# Mutations in a nanobody against DNA-binding protein DRN27_05060

Target, DNA-binding protein DRN27_05060: MDEELEKLRKKRIQELQQEEQLQQSMEGQEEQQKQFEEQKKMILRSVLTPKARERLNNIKLARPNICDEIENQLIMLAQSGRLNQKIDDDQLRQLLQRIIPKKRDININIKRR

Starting nanobody, numbered sequentially along its chain: EVQLVESGGGLVQPGGSLTLSCAASGFTVSDYNMAWYRQAPGKKRELVAGIAFPGILIYADSVKGRFTISRDNAKNSVYLQMNSLRAEDTAVYYCAASLDLLLREENILYWGQGTLVTVSS

Predicted complex (target, then binder):
Amino acid sequence: MDEELEKLRKKRIQELQQEEQLQQSMEGQEEQQKQFEEQKKMILRSVLTPKARERLNNIKLARPNICDEIENQLIMLAQSGRLNQKIDDDQLRQLLQRIIPKKRDININIKRR
Amino acid sequence: EVQLVESGGGLVQPGGSLTLSCAASGFTVSDYNMAWYRQAPGKKRELVAGIAFPGILIYADSVKGRFTISRDNAKNSVYLQMNSLRAEDTAVYYCAASLDLLLREENILYWGQGTLVTVSS
Repeated sequence: MDEELEKLRKKRIQELQQEEQLQQSMEGQEEQQKQFEEQKKMILRSVLTPKARERLNNIKLARPNICDEIENQLIMLAQSGRLNQKIDDDQLRQLLQRIIPKKRDININIKRR
Repeated sequence: EVQLVESGGGLVQPGGSLTLSCAASGFTVSDYNMAWYRQAPGKKRELVAGIAFPGILIYADSVKGRFTISRDNAKNSVYLQMNSLRAEDTAVYYCAASLDLLLREENILYWGQGTLVTVSS
């Protein structure tokens, strides 16, 4: 009977330790993500012209994964300390056109004037 | 066949200047992210300068303000103007081409053979 009570106590202690480790890991992960998101906003504001940011935000509504990828590359480039200029609207447009694949439209003919 | 051929390396005194050239064949330099890497004896190869599509200029902090990368599309060539040279700029300099915007070393598609730059009294 005392052996069964000791097993139950050990099991409960183990469960509490596992819960504490999981909670600490999740709290650390959430804080890192919040810091990264704040840095991301600051970095993008510092490396994109206002017009480039507007274009990116407009396209992001329709193509969030592609825009997130270009944002992440620009952030990594800026954080390396190597970016020597703000990215203007035309440069961003060209980068997006290279990354965004053109869809093939069914039953649409291109006509020249 | 793709080829990158560097030239212009040599011995120069501290404070001097040197221009490196990289002639490309087998591809169009304006369609690629082009870079200069360097490797000093006993050190890791490091990115020095880049001109990434569609004209984004990249410089290592250690060379910013002293080095200028440029491109001549008519000659299909990339250049590195090196001014105010220091002893720590002594290295083998490599021309490199990539499709990676970050010009990461592991994503370089084509490397040149290298040209030696020695900065010494």

All structures and effects on binding described here came from computational prediction, not from laboratory measurement.

## Step 1: I58Y+L101T

In the starting nanobody, the first parent, CDR2 residue I58 rested against target L77 and R82, while CDR3 residue L101 grazed target Q73 and L95. Predicted affinity was lower with I58Y+L101T. No reliable pose emerged, so contacts could not show whether either new hydroxyl group was responsible.

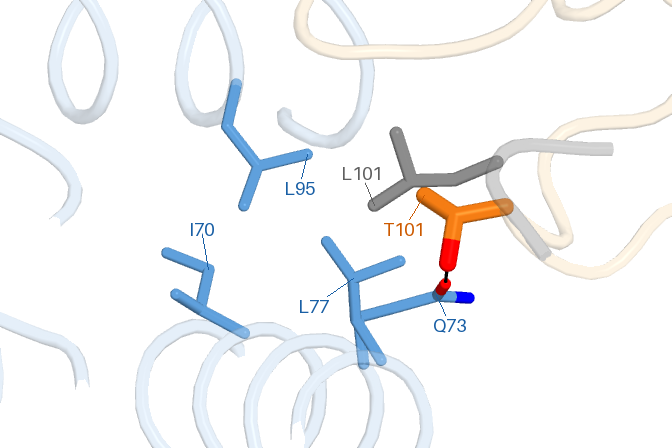
L101T near target I70, Q73, L77 and L95, with the old side chain gray, the new one orange and target residues blue. Here and below, any dashes link polar atoms that lie close in one sampled model; the description keeps to bonds found in a majority of the models.

## Step 2: L57I+I58F

Binder L57 made a backbone-to-backbone hydrogen bond with target N84, beside I58 on target L77 and R82. The variant came out about level in the prediction, and the parent was kept. I57 lost the hydrogen bond and only brushed target R82 and L83, whereas F58 packed against L77, R82 and L83. A loss and a gain may have cancelled.

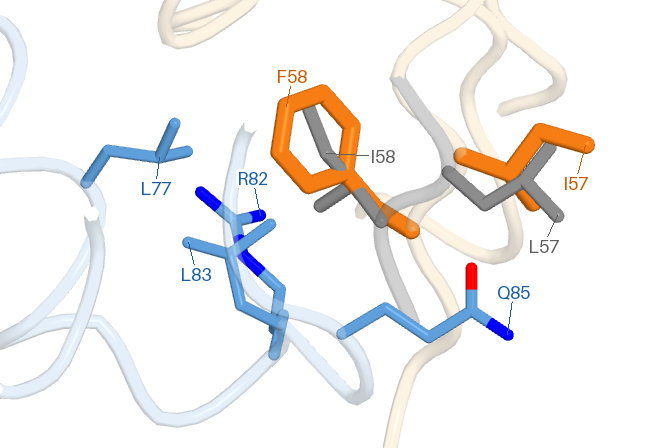
L57I+I58F with target L77, R82, L83 and Q85.

## Step 3: I56Y+L101H

Aromatic rings replaced CDR2 residue I56, which lay against target I87, and L101, which lightly touched target Q73 and L95. This pair came out behind in the prediction. The binder could not be placed with confidence; larger, more polar side chains may have fitted poorly beside target I87 and L95.

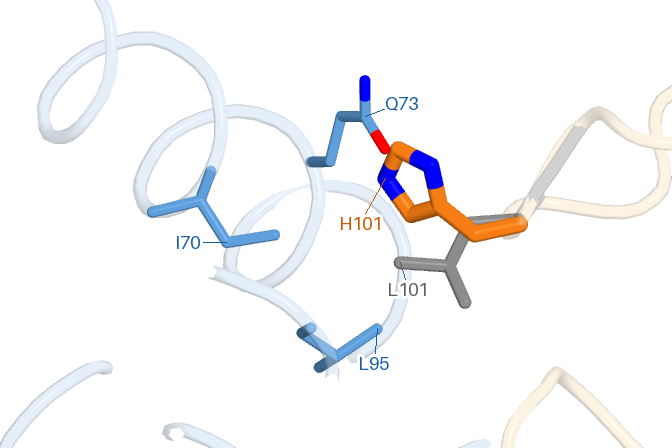
L101H with target I70, Q73 and L95.

## Step 4: F53D+L101T

The ring of CDR2 residue F53 had lain on target Q94 and R98, and L101 had skimmed target Q73 and L95. With aspartate and threonine there, predicted affinity was lower and the pose uncertain. Aspartate can pair with arginine, but any such attraction apparently failed to make up for the nonpolar surface removed.

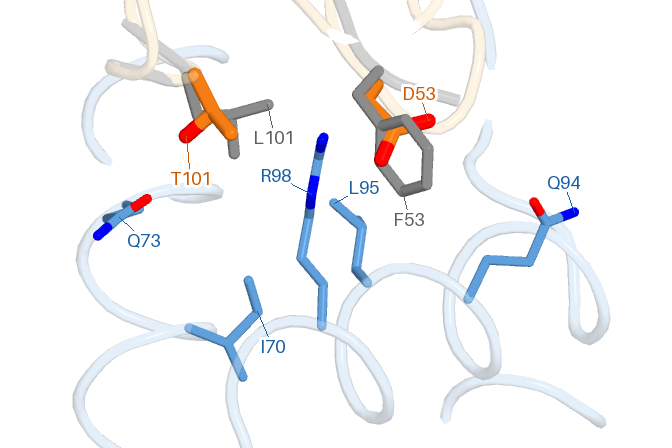
F53D+L101T with target Q73, Q94, L95 and R98.

## Step 5: I56Q+L57K

Two CDR2 neighbors became polar: I56, which touched target I87, and L57, whose backbone bonded to target N84. The variant fell behind the parent in the prediction and gave no dependable structure. Glutamine was plausibly a poor partner for the hydrocarbon side chain of I87, though the lysine could also have contributed.

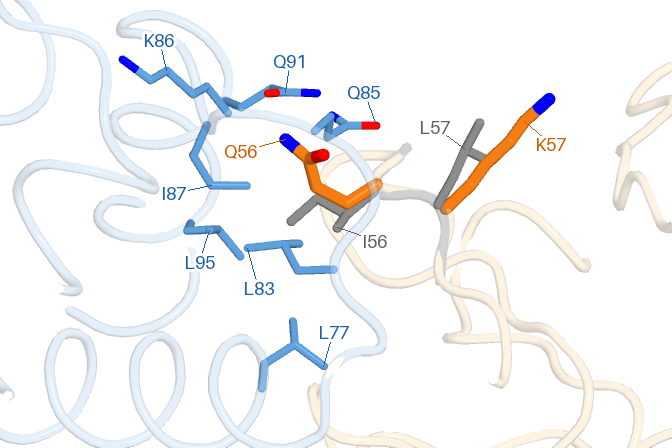
I56Q+L57K with target L83, Q85, K86 and I87.

## Step 6: L57Y+L102F

This step put rings in place of L57, backbone-bonded to target N84, and CDR3 residue L102, seated on target M76 and L77. Predicted affinity was lower. Crowding by the bulkier side chains was possible, but there was no trustworthy pose in which to check it.

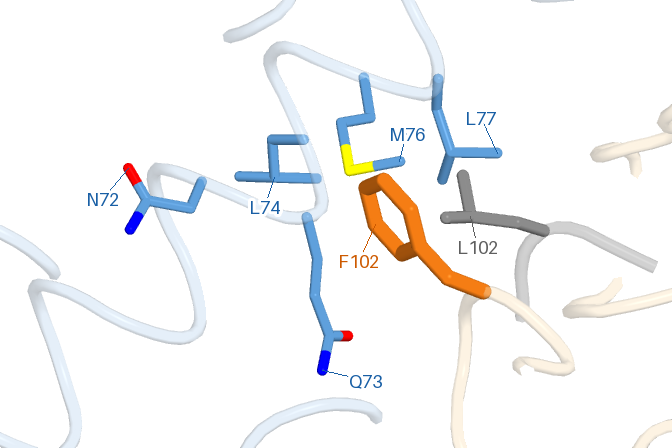
L102F with target Q73, M76 and L77.

## Step 7: P54Q+I56V

In CDR2, P54 met Q91, Q94 and L95 on a target helix, and I56 met target I87. The mutations came out behind in the prediction, with the binding geometry unresolved. Losing proline may have loosened the loop, and valine, one carbon smaller than isoleucine, may have reached I87 less well.

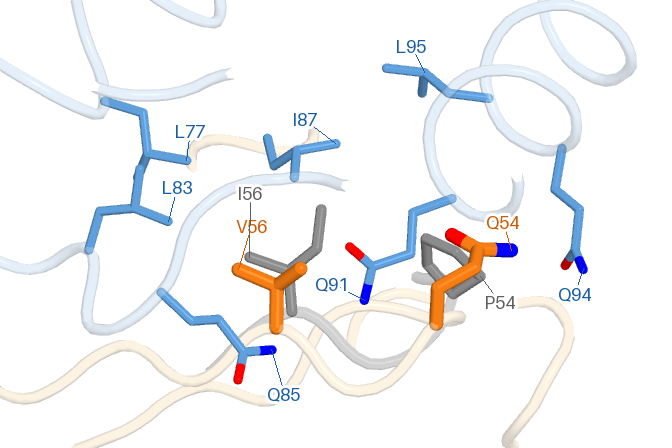
P54Q+I56V with target I87, Q91, Q94 and L95.

## Step 8: L57Y+L101Y

Tyrosine replaced both L57, the backbone partner of target N84, and L101, in glancing contact with target Q73 and L95. Predicted affinity was lower than the parent's. No convincing complex was available to explain why, and the mutation shared with step 6, L57Y, was not tested alone.

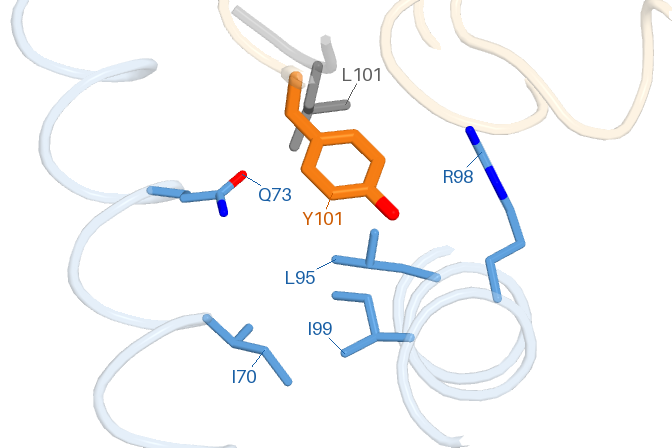
L101Y with target I70, Q73, L95, R98 and I99.

## Step 9: N33D+I58F

CDR1 residue N33 had no stable contact with the target, and I58 lay on target L77 and R82. Predicted affinity was much higher, and this variant became the parent.

D33 formed a salt bridge with target R98, while F58 packed only against R82. The binder shifted, bringing F53 onto target Q91 and I56 onto R82 and L83. Framework residue L47 left target R82, and P54 left Q94 and L95. Since I58F had brought no net gain in step 2, the new charge pair was the likelier cause, although neither mutation was isolated.

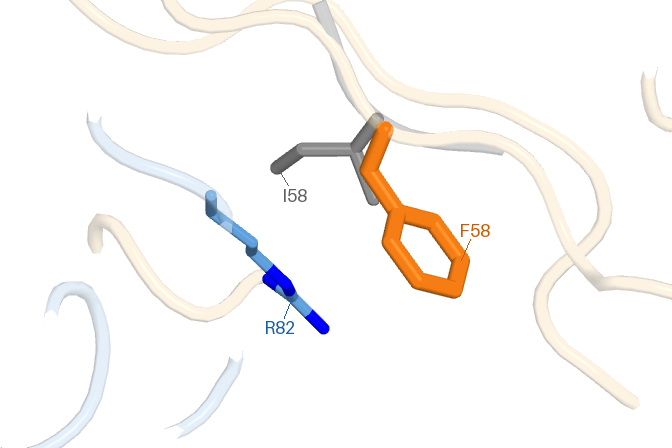
I58F with target R82.

## Step 10: D33N+F58R

In the new parent, D33 paired with target R98 and F58 leaned on target R82. Asparagine and arginine at these positions came out far behind in the prediction. N33 made no lasting contact, R58 packed against R82 with the two positive charges close together, and binder P54 lost target Q91. The variant probably suffered from both a lost attraction and an added repulsion.

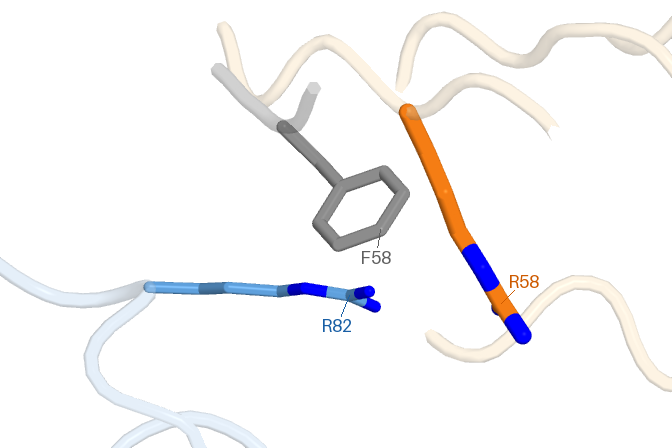
F58R with target R82.

## Step 11: F53N+L99M

The parent's F53 covered target Q91, Q94, L95 and R98, and CDR3 residue L99 met R98 through both packing and a backbone hydrogen bond. The two mutations gave lower predicted affinity.

N53 merely grazed R98, and M99 kept the hydrogen bond without the packing. As the binder moved, L47 and P54 regained their earlier contacts, but I56 left target R82 and L83, and L101 lost a backbone hydrogen bond to target Q73. Reduced packing around R98 was a likely cost.

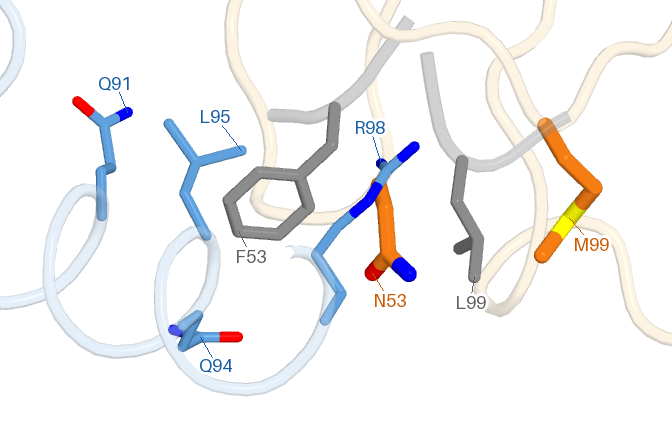
F53N+L99M with target Q91, Q94, L95 and R98.

## Step 12: D31R+L102V

CDR1 residue D31 only just reached target R98, while L102 contacted target Q73, M76 and L77 and made a backbone hydrogen bond to R82. The variant came out behind in the prediction.

R31 made a backbone hydrogen bond to R98, and V102 kept all of the leucine's partners except Q73. The pose moved, restoring the contacts of binder L47 and P54 but undoing those that F53 and I56 had gained in step 9. Positive charge near R98 or the shorter reach of valine could have been responsible.

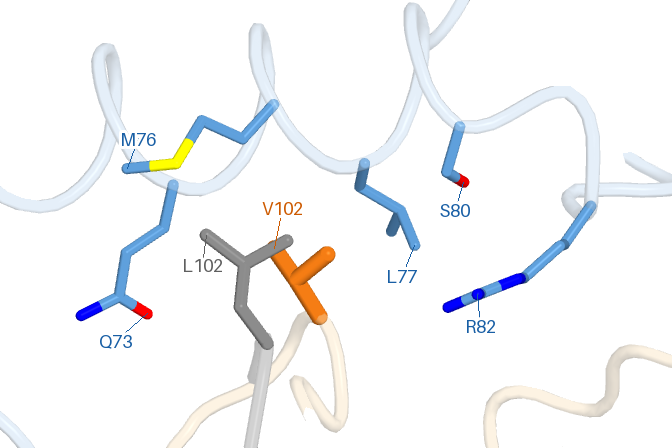
L102V with target Q73, M76, L77 and R82.

## Step 13: T28S+F58L

T28 in CDR1 had no consistent target partner, and F58 touched only target R82. This pair came out ahead in the prediction and was carried forward as the parent.

S28 likewise made no stable contact, but L58 packed against target L77, R82 and L83. In the shifted pose, binder L47 reached target R82, P54 reached Q94, I56 moved from R82 and L83 to I87, and F53 left Q91. Leucine probably fitted this largely nonpolar patch better than a flat ring, though a contribution from T28S could not be excluded.

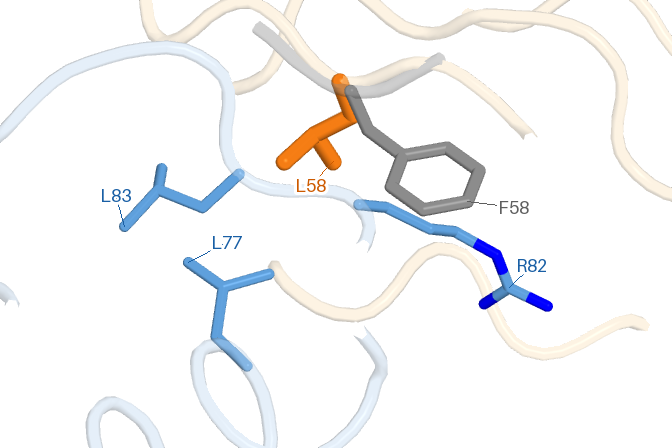
F58L with target L77, R82 and L83.

## Step 14: F53Q+I56A

Binder F53 now lay across target Q94, L95 and R98, and I56 across I87 and L95. Predicted affinity was far lower with glutamine and alanine in their place. No reliable pose was found, but stripping nonpolar surface from two residues that shared target L95 plausibly undermined the packing of CDR2.

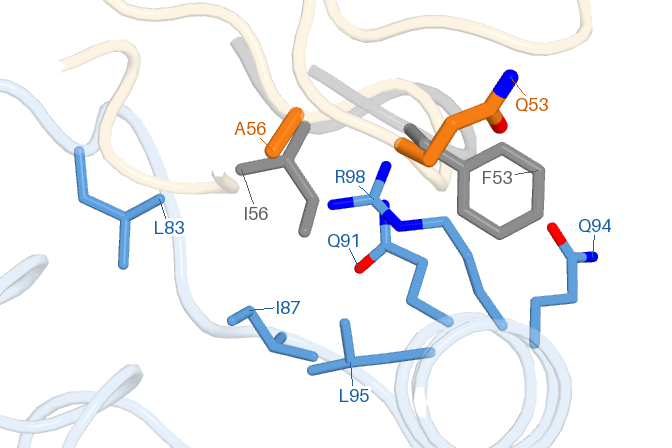
F53Q+I56A with target I87, Q94, L95 and R98.

## Step 15: D33S+L58F

These mutations replaced D33, the salt-bridge partner of target R98, and L58, which touched target L77, R82 and L83. The variant finished far behind in the prediction. S33 had no stable contact and F58 lost L83, although binder D31 gained a backbone hydrogen bond to R98. The drop exceeded the gain that had accompanied F58L in step 13, suggesting that the missing charge also mattered.

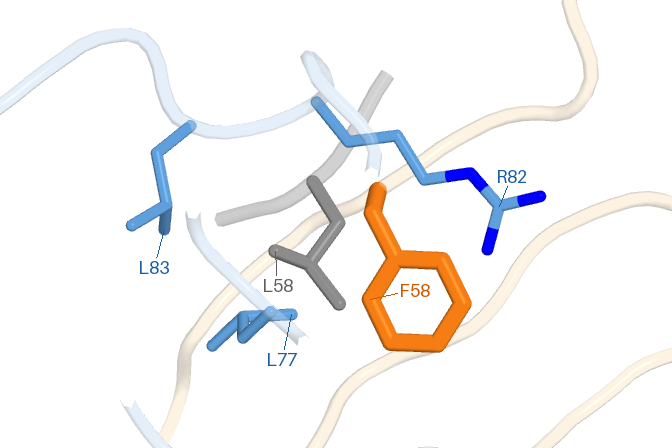
L58F with target L77, R82 and L83.

## Step 16: I56Q+L102V

Both binder residues had nonpolar partners: target I87 and L95 for I56, and target M76 and L77 for L102. Mutating them gave much lower predicted affinity and left the complex poorly defined. Each mutation had already appeared in an unfavorable pair, consistent with these patches preferring the original aliphatic side chains.

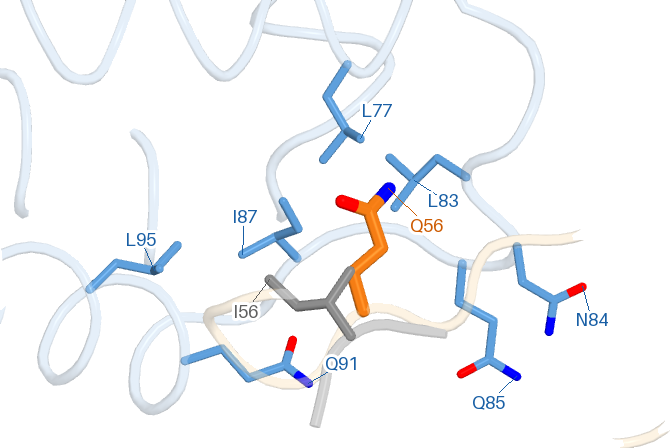
I56Q with target L83, I87, Q91 and L95.

## Step 17: I56H+L57I

I56 sat on target I87 and L95, while L57 both packed against target N84 and bonded to its backbone. The prediction put the variant far behind the parent.

H56 only brushed target R82 and N84, and I57 had no steady partner. The binder shifted, with L47 losing target R82, P54 losing Q94 and L58 losing L77. New contacts from F53 to target Q91 and from L101 to Q73 apparently could not compensate for the lost hold on target N84 and I87.

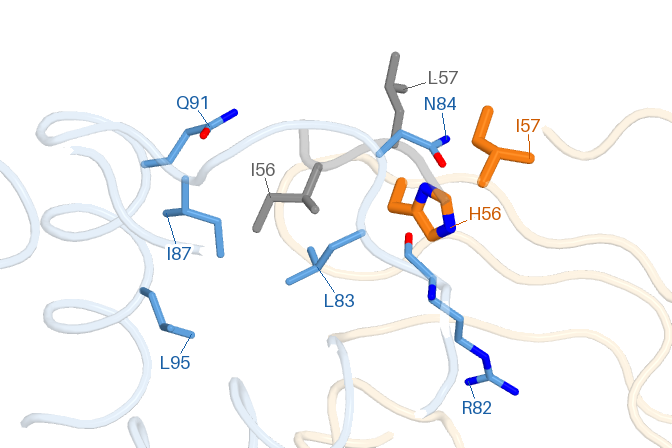
I56H+L57I with target R82, N84, I87 and L95.

## Step 18: D33T+P54A

In the parent, D33 paired with target R98, and P54 fitted against target Q91, Q94 and L95. With threonine and alanine, predicted affinity was lower. T33 made no stable contact, and A54 kept Q91 and Q94 but lost L95. These losses probably outweighed a new backbone hydrogen bond from binder D31 to R98 and new packing of I56 against Q91.

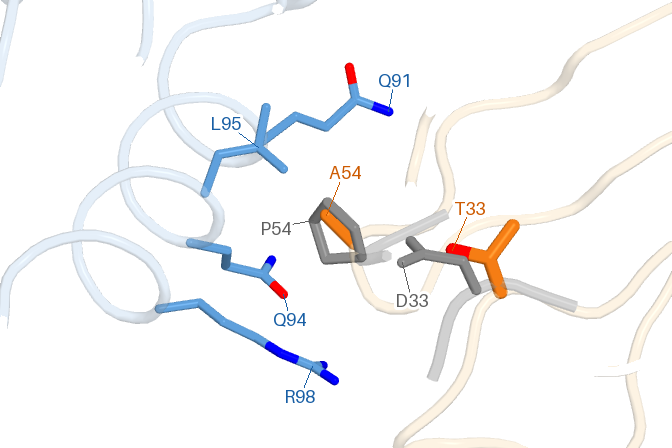
D33T+P54A with target Q91, Q94, L95 and R98.

## Step 19: D33E+P54N

Glutamate lengthened the acid facing target R98, and asparagine replaced the proline on target Q91, Q94 and L95. The pair came out behind in the prediction.

E33 kept the salt bridge. N54 packed against Q91 and Q94 and hydrogen-bonded to the Q91 backbone, but missed L95. Binder D31 and I56 gained the same contacts as in step 18. With the charge pair intact, losing proline's rigidity or its L95 contact was a plausible cause, though the longer acid might also have fitted less well.

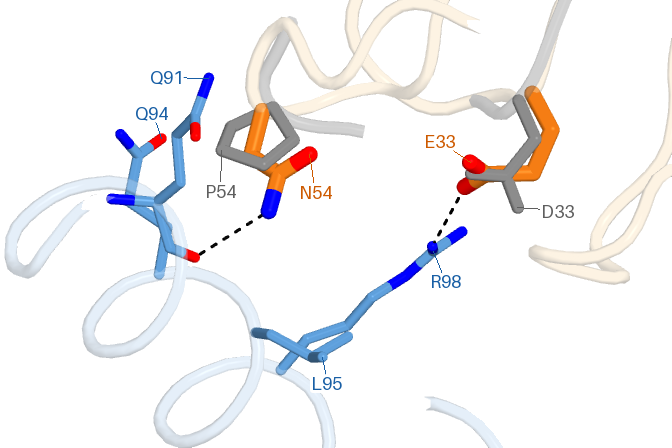
D33E+P54N with target Q91, Q94, L95 and R98.

## T28S+N33D+I58L

The best design was the parent from step 13, whose predicted affinity was much higher than that of the starting nanobody. Its interface was modelled with confidence.

Final sequence: EVQLVESGGGLVQPGGSLTLSCAASGFSVSDYDMAWYRQAPGKKRELVAGIAFPGILLYADSVKGRFTISRDNAKNSVYLQMNSLRAEDTAVYYCAASLDLLLREENILYWGQGTLVTVSS

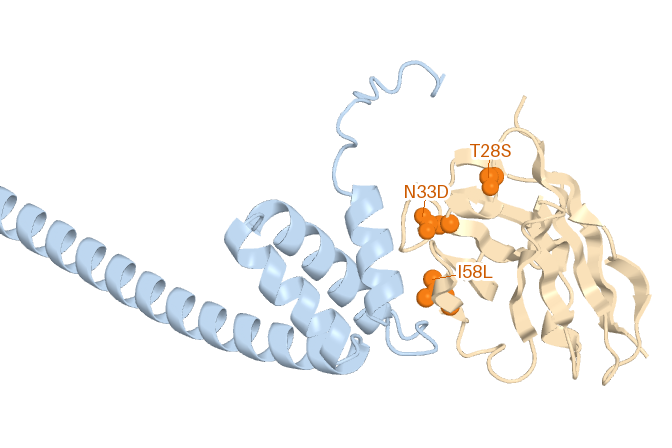
The whole final complex, with the target pale blue, the binder pale orange and the side chains of T28S+N33D+I58L as orange spheres.

The predictions favored an acidic residue at binder position 33, with aspartate in the best design, to pair with target R98. Every variant that gave up this charge fell behind. At position 58 they favored leucine, which spanned target L77, R82 and L83. Because all mutations came in pairs, these preferences for single positions remained inferences.

Much of the remaining modelled interface was nonpolar packing: an aromatic ring at binder 53 and proline at 54 against the target helix bearing Q91 to R98, isoleucine at 56 against target I87 and L95, and leucines at 101 and 102 across target M76, L77 and L95. The target loop was held by backbone hydrogen bonds from binder L57 to N84 and Y59 to R82, supported by framework residues L47 on target R82 and K64 on the G81 backbone.

The predictions argued against positive charge at binder 58 or 31, near the target's arginines, and against smaller or more polar side chains at 53 and 56. Variants that replaced binder P54, L101 or L102, or put tyrosine or lysine at 57, also consistently had lower predicted affinity.